Mutating a nanobody against an Hsp20/alpha crystallin family protein

The starting design is a nanobody that sits against strands and a neighboring loop of an Hsp20/alpha crystallin family protein from a Chloroflexota bacterium, mostly through CDR2. Every structure and outcome here is a computed prediction, with nothing measured in a lab.

Target: MLLRSNRLFSFTQYVAWQPPTDVYETEDGLVVQVEIAGMRDGDLQVSLEDRLLVISGVRDDPAAERRAYHQMEIRSGEFRIELEIPIPVDARGIEAQYEDGFLRVILKRPVVVRVALSESE

Starting nanobody: QVQLVESGGGLVQPGGSLRLSCAASGFTFSKATMNWYRQVPGQGLEWVTSIAQLDLQTYADSVKGRFTVSRDNPKSTVSLQMNSLKPEDTGVYYCMARLTINYRDYHWGQGTQVTVSS

Predicted starting complex, target first:
């Protein structure tokens, strides 16, 4: 079963759901955009080790007063996304933004520079 | 007005630890990417670590496994825990805030001296 555009299977011993995720290129690098509404401070974790990006967290479902579902499609519980970034990443140029239910992780390509011994700033 | 004030530097023996702190004001701290740089004697500025929103952290290879960056958004503070310090870690450590993605909105603190010497 394919959960992303890349044919990736999870090898974890427990199942974590995977939010819808786009990965697209820009002029300066790569953007990973995740649709993950309803998250509060501390509910999302993002880590990058070399080229391995991991996005994880728990989305609560306060269903204590519900009797029965007639349709149930909104996922809750532990989620996890693991992506190997296909380009070299400038570790100094990382950004993350969570806004309007979307997480965007912005990964900058290393700048190709001419050798400039006086370059500073 | 943006202000960044580093503290916690000092003299420490090789193998020791220090915790640096950077108090920030004048901007929306939770949306900034915070950075530590160091000026090592005889070298230019060297990037040490960055921490973006959601605690996304990256480290220079020379400090991975020894240094840990953290942020406290309610207190507008970024911290650097430095363990297993080596003489080559000696330098002036600067806190830097990047307020926008476009790299033109940088703000620097005045620095704090770290000296690792027996």

Numbering runs sequentially along each chain, not by an antibody scheme. The binder's L54 and L56 cover a hydrophobic stretch around target V46, while its Q53 and T58 hydrogen bond to target backbone. Its T33 (CDR1) and R98 and I101 (CDR3) gather around target E95, and framework W47 rests on target A91 and R92. Each round makes one binder mutation in the best design so far.

Round 1 is D to G at position 55, where the CDR2 aspartate only grazes target V46. The variant is a drop, predicted to bind far worse. It finds no reliable placement on the target, and so slight a contact doesn't explain why.

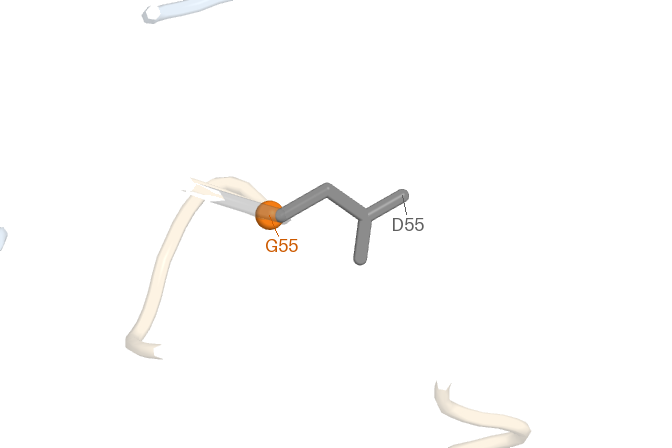
D to G at position 55, overlaid on the earlier pose, with old side chains gray, new ones orange and target residues blue, though none is near enough to draw here. Dashes in these pictures mark polar contacts in a single prediction; the text goes by what most predictions agree on, which may be fewer bonds.

Round 2 is T to R at position 33, whose threonine hydrogen bonds to target E95. This likely disfavors complex formation, and strongly. No convincing complex emerges. Arginine complements glutamate in charge, but may be too long for this spot.

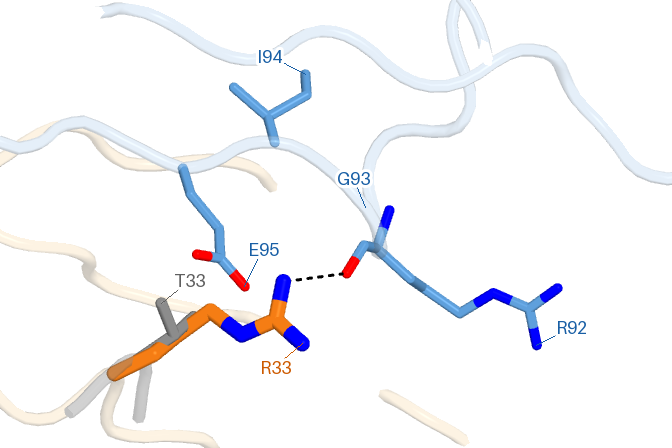
T to R at position 33, with target R92, G93, I94 and E95.

Round 3 is L to F at position 56. The CDR2 leucine lies against target V46, S47, L48, I94 and A96. The call is that predicted binding is about flat, so leucine stays. The ring keeps those contacts and adds target V105 and L107, while binder S50 gains target I94 and binder L54 loses target V46. Leucine apparently covers enough of this patch already.

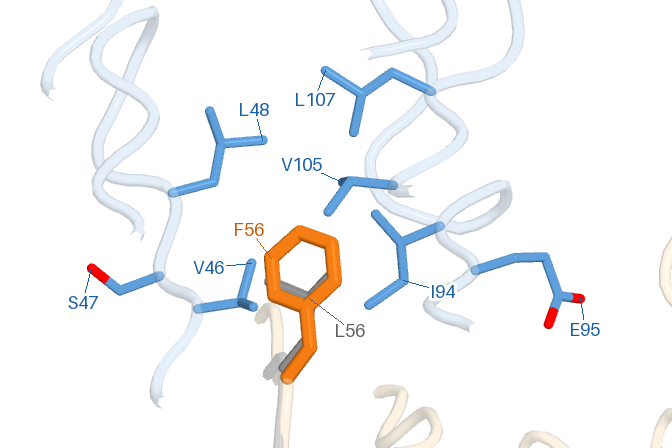
L to F at position 56, with target V46, L48, I94, V105 and L107.

Round 4 is L to G at position 56, removing the side chain from that same patch. Versus the best design so far, it is predicted to bind far worse. Its placement becomes uncertain, which suggests that burying hydrophobic surface here anchors the binder.

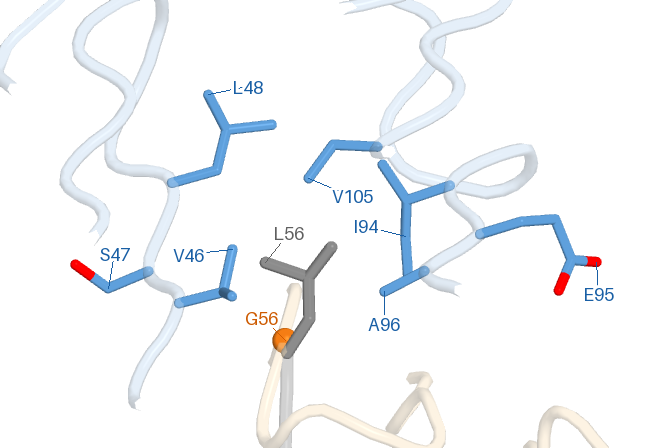
L to G at position 56, overlaid on the earlier pose, with target V46, L48 and I94.

Round 5 is D to I at position 55, again replacing the aspartate that skims target V46. Carrying it, the binder is expected to attach far less firmly. There is no trustworthy pose. The cause could lie in the loop's own shape, but the contacts don't say.

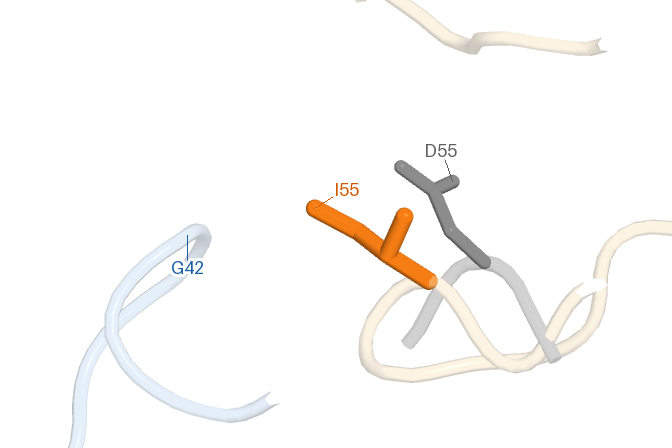
D to I at position 55, with target G42.

Round 6 is L to F at position 54, where the CDR2 leucine touches target L44, V46 and L103. With it introduced, predicted affinity rises, and the mutation carries forward. The phenylalanine also reaches target Q45, A96 and Y98, and its backbone hydrogen bonds to that of target V46. Binder L56 loses target A96, and binder R98 loses its bond to target R92. Plausibly the ring fills this hydrophobic site better and seats the loop against the strand.

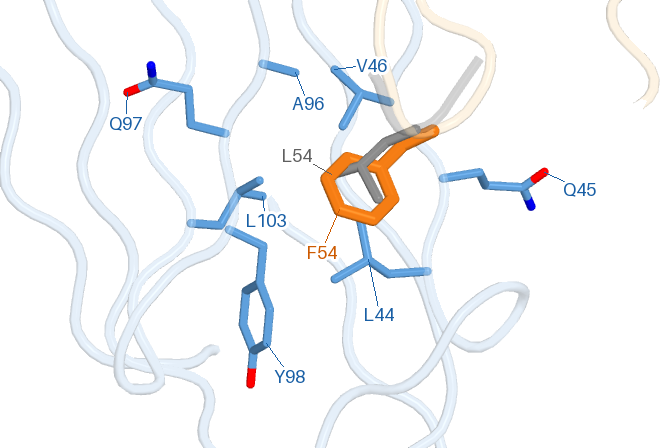
L to F at position 54, with target L44, V46, A96, Y98 and L103.

Round 7 is T to Y at position 58. This CDR2 threonine hydrogen bonds to the backbone of target A91 and touches A91 and I94. The variant is a drop, with far weaker binding predicted. It has no dependable pose, perhaps because tyrosine's hydroxyl sits too far out to make the same bond.

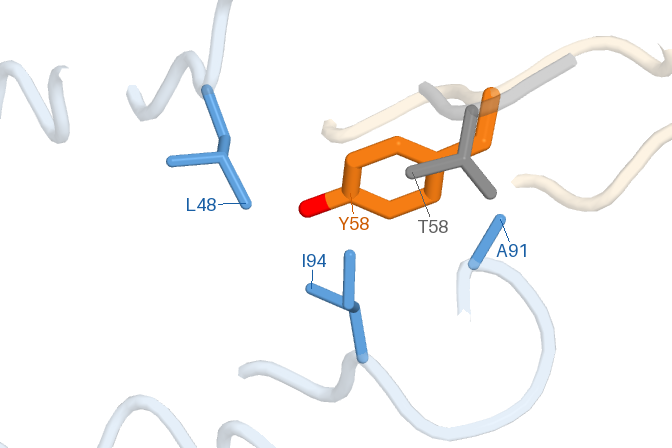
T to Y at position 58, with target L48, A91 and I94.

Round 8 is F to I at position 54, replacing the ring among target L44, V46, Y98 and L103. This likely disfavors complex formation by a wide margin. Isoleucine loses target L44, Q45 and L103, and its backbone bond moves from target V46 to A96. Binder R98 also loses its bond to target I94 and nears the like charge of target K108. Being hydrophobic seems insufficient without the right reach and shape.

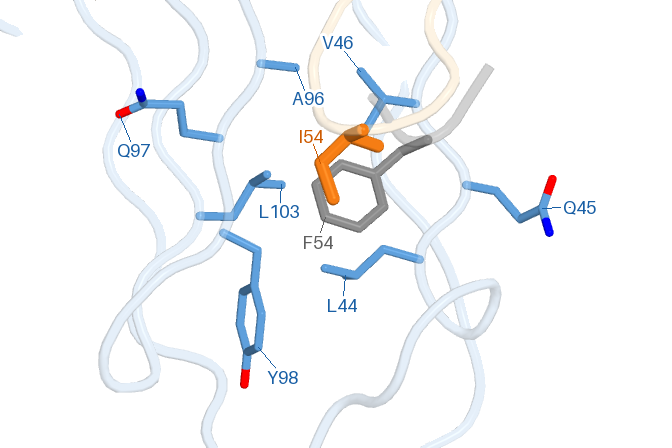
F to I at position 54, with target L44, V46, A96, Y98 and L103.

Round 9 is T to V at position 58, swapping the hydroxyl that can bond to target A91 for a methyl. The call is that predicted binding is down. Valine still touches target A91 and I94 and adds L48, but the hydrogen bond is gone. Since the two side chains are so alike in shape, that bond is the probable difference.

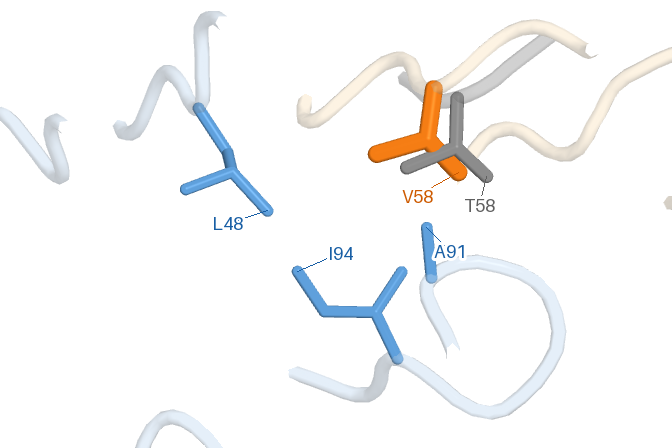
T to V at position 58, with target L48, A91 and I94.

Round 10 is A to R at position 52, where the CDR2 alanine rests on target E95. Versus the best design so far, it is predicted to bind far worse. The binder no longer settles convincingly, presumably because there is little room here, whatever the charge.

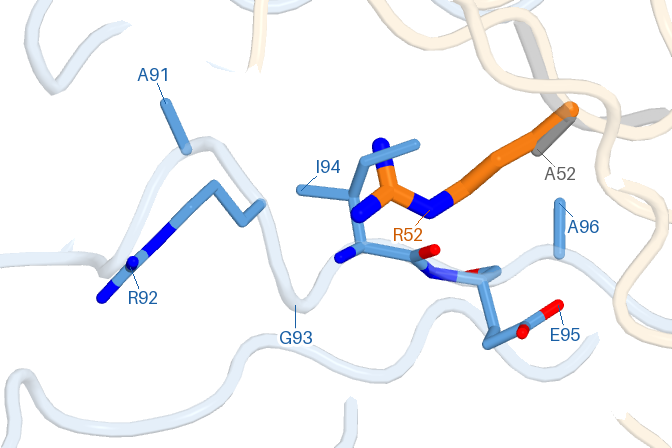
A to R at position 52, overlaid on the earlier pose, with target I94, E95 and A96.

Round 11 is Q to R at position 53. The CDR2 glutamine touches target A96 and hydrogen bonds to its backbone. Carrying arginine, the binder is expected to attach more firmly, so this becomes the best design so far. R53 still touches target A96 but trades the hydrogen bond for a salt bridge with target D41, on a helix. Binder F54 gains target D41 and eases off V46 while keeping its backbone bond, and binder A52 gains target I94. The new charge pair seems to outweigh the loss of the bonds from binder T33 and R98 to target E95.

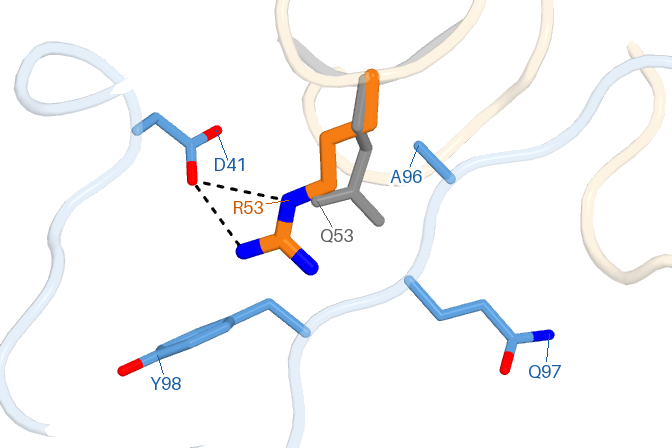
Q to R at position 53, with target D41, A96, Q97 and Y98.

Round 12 is L to F at position 56, now alongside binder R53 and F54, with the leucine on target V46, S47, L48 and I94. With it introduced, predicted affinity holds roughly steady, and leucine is retained. The ring adds target L53, V105 and L107, and binder N73 bonds to target D41. Again, extra contact brings no clear benefit.

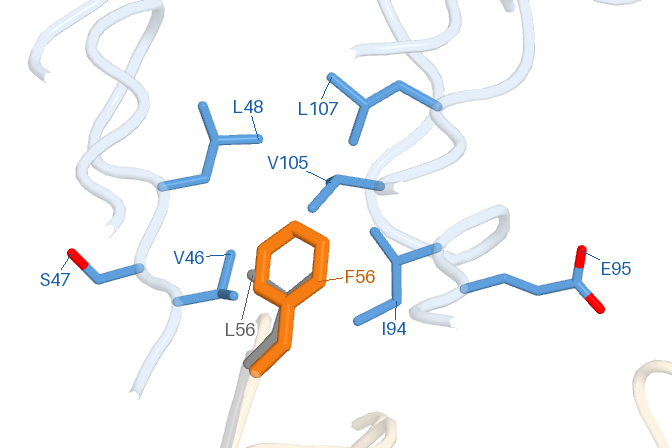
L to F at position 56, with target V46, L48, I94, V105 and L107.

Round 13 is T to M at position 58, replacing the threonine bonded to target A91. The variant is a drop, predicted to bind worse. Like valine, methionine touches target L48, A91 and I94 without the hydrogen bond, which again is the likely cost. Binder T33 and R98 regain target E95, but binder S50 and A52 lose their contacts.

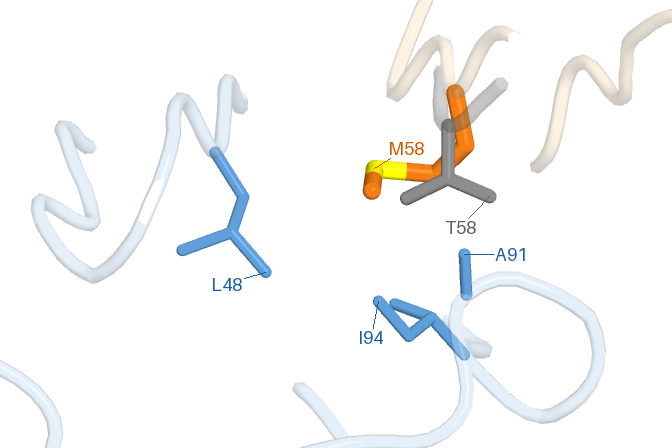
T to M at position 58, with target L48, A91 and I94.

Round 14 is D to L at position 55, where aspartate still just brushes target V46. This likely leaves complex formation about unaffected, so aspartate stays. Leucine makes the same marginal contact. The charge appears dispensable here, but the contacts don't explain why glycine and isoleucine, tried in the starting design, fared so differently.

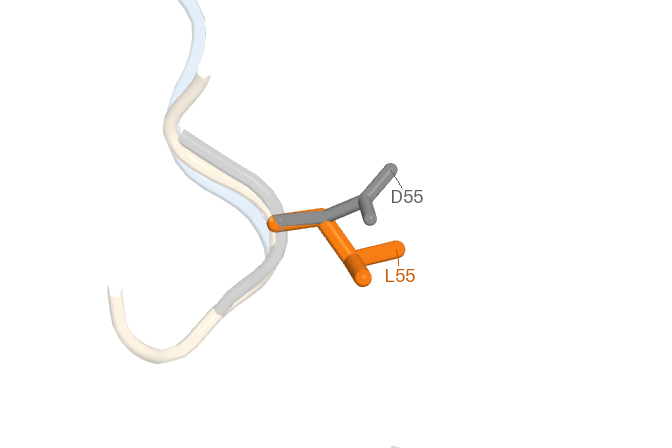
D to L at position 55, with no target residue near enough to draw.

Round 15 is L to S at position 56, the leucine covering target V46, S47, L48 and I94. The call is that predicted binding is sharply down. As with glycine, no reliable pose appears, and a small polar residue probably leaves the patch unfilled.

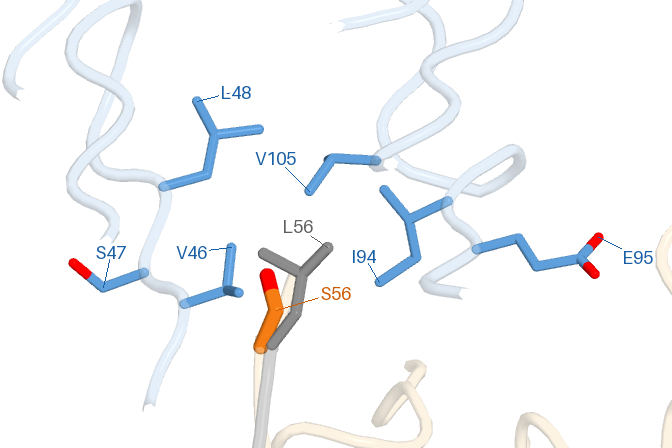
L to S at position 56, overlaid on the earlier pose, with target V46, L48 and I94.

Round 16 is F to V at position 54, whose ring now touches target D41, L44, Y98 and L103. Versus the best design so far, it is predicted to bind far worse. Its position on the target is uncertain. Like isoleucine, valine branches next to the backbone and may not reach far enough in.

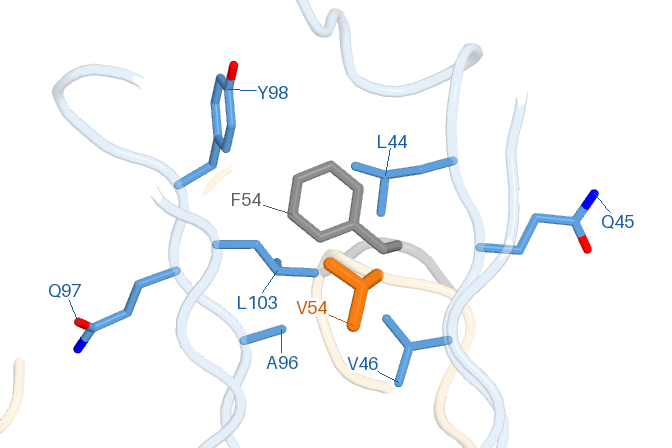
F to V at position 54, overlaid on the earlier pose, with target L44, V46, Y98 and L103.

Round 17 is S to Y at position 50, a CDR2 serine now touching target I94. Carrying it, the binder is expected to attach far less firmly. Tyrosine bonds to the backbone of target A91 and I94 and touches R92 and I94, and binder R98 regains its salt bridge to target E95. However, the pose shifts, binder A52 loses its contacts and binder R53 leaves target A96. The ring may be wedging CDR2 away.

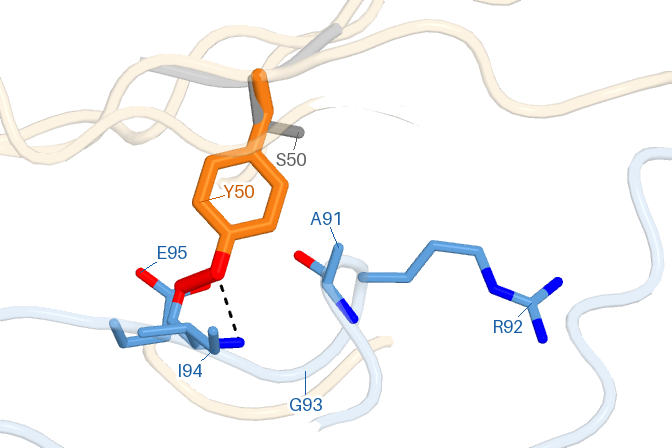
S to Y at position 50, with target A91, R92, I94 and E95.

Round 18 is A to L at position 52, where alanine now meets target I94 and E95. With it introduced, predicted affinity falls steeply. Leucine touches the same pair and binder S30 bonds to target D41, but binder S50, R53 and L56 lose target I94, A96 and S47, respectively. As with arginine, bulk seems to crowd the neighbors out.

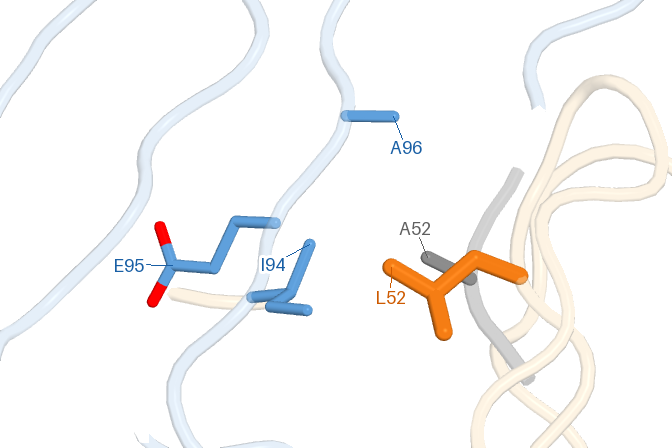
A to L at position 52, with target I94, E95 and A96.

The overall best is the round 11 design, carrying L to F at position 54 and Q to R at position 53. It is predicted to bind far better than the start, with a confidently modelled interface.

Final nanobody: QVQLVESGGGLVQPGGSLRLSCAASGFTFSKATMNWYRQVPGQGLEWVTSIARFDLQTYADSVKGRFTVSRDNPKSTVSLQMNSLKPEDTGVYYCMARLTINYRDYHWGQGTQVTVSS

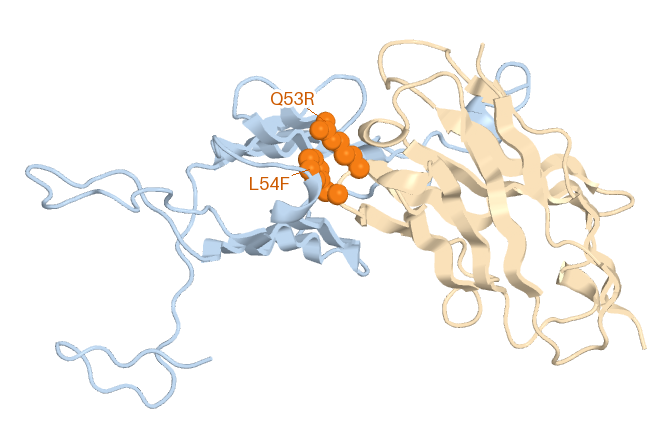
The final complex, with the target pale blue, the binder pale orange and the side chains changed from the start as orange spheres.

Against this target, the predictions favor an interface carried by CDR2. Binder position 54 does best with phenylalanine among target L44, Y98 and L103, its backbone bonded to target V46. Position 56 needs a sizable hydrophobe, leucine or phenylalanine, over target V46, L48 and I94. Position 53 benefits from arginine paired with target D41, and position 58 prefers threonine, which bonds to the backbone of target A91.

They also favor keeping binder positions 50 and 52 small. The things to avoid are isoleucine or valine at 54, glycine or serine at 56, glycine or isoleucine at 55, losing the hydrogen bond at 58, and arginine at 33 or 52, however inviting target E95 looks.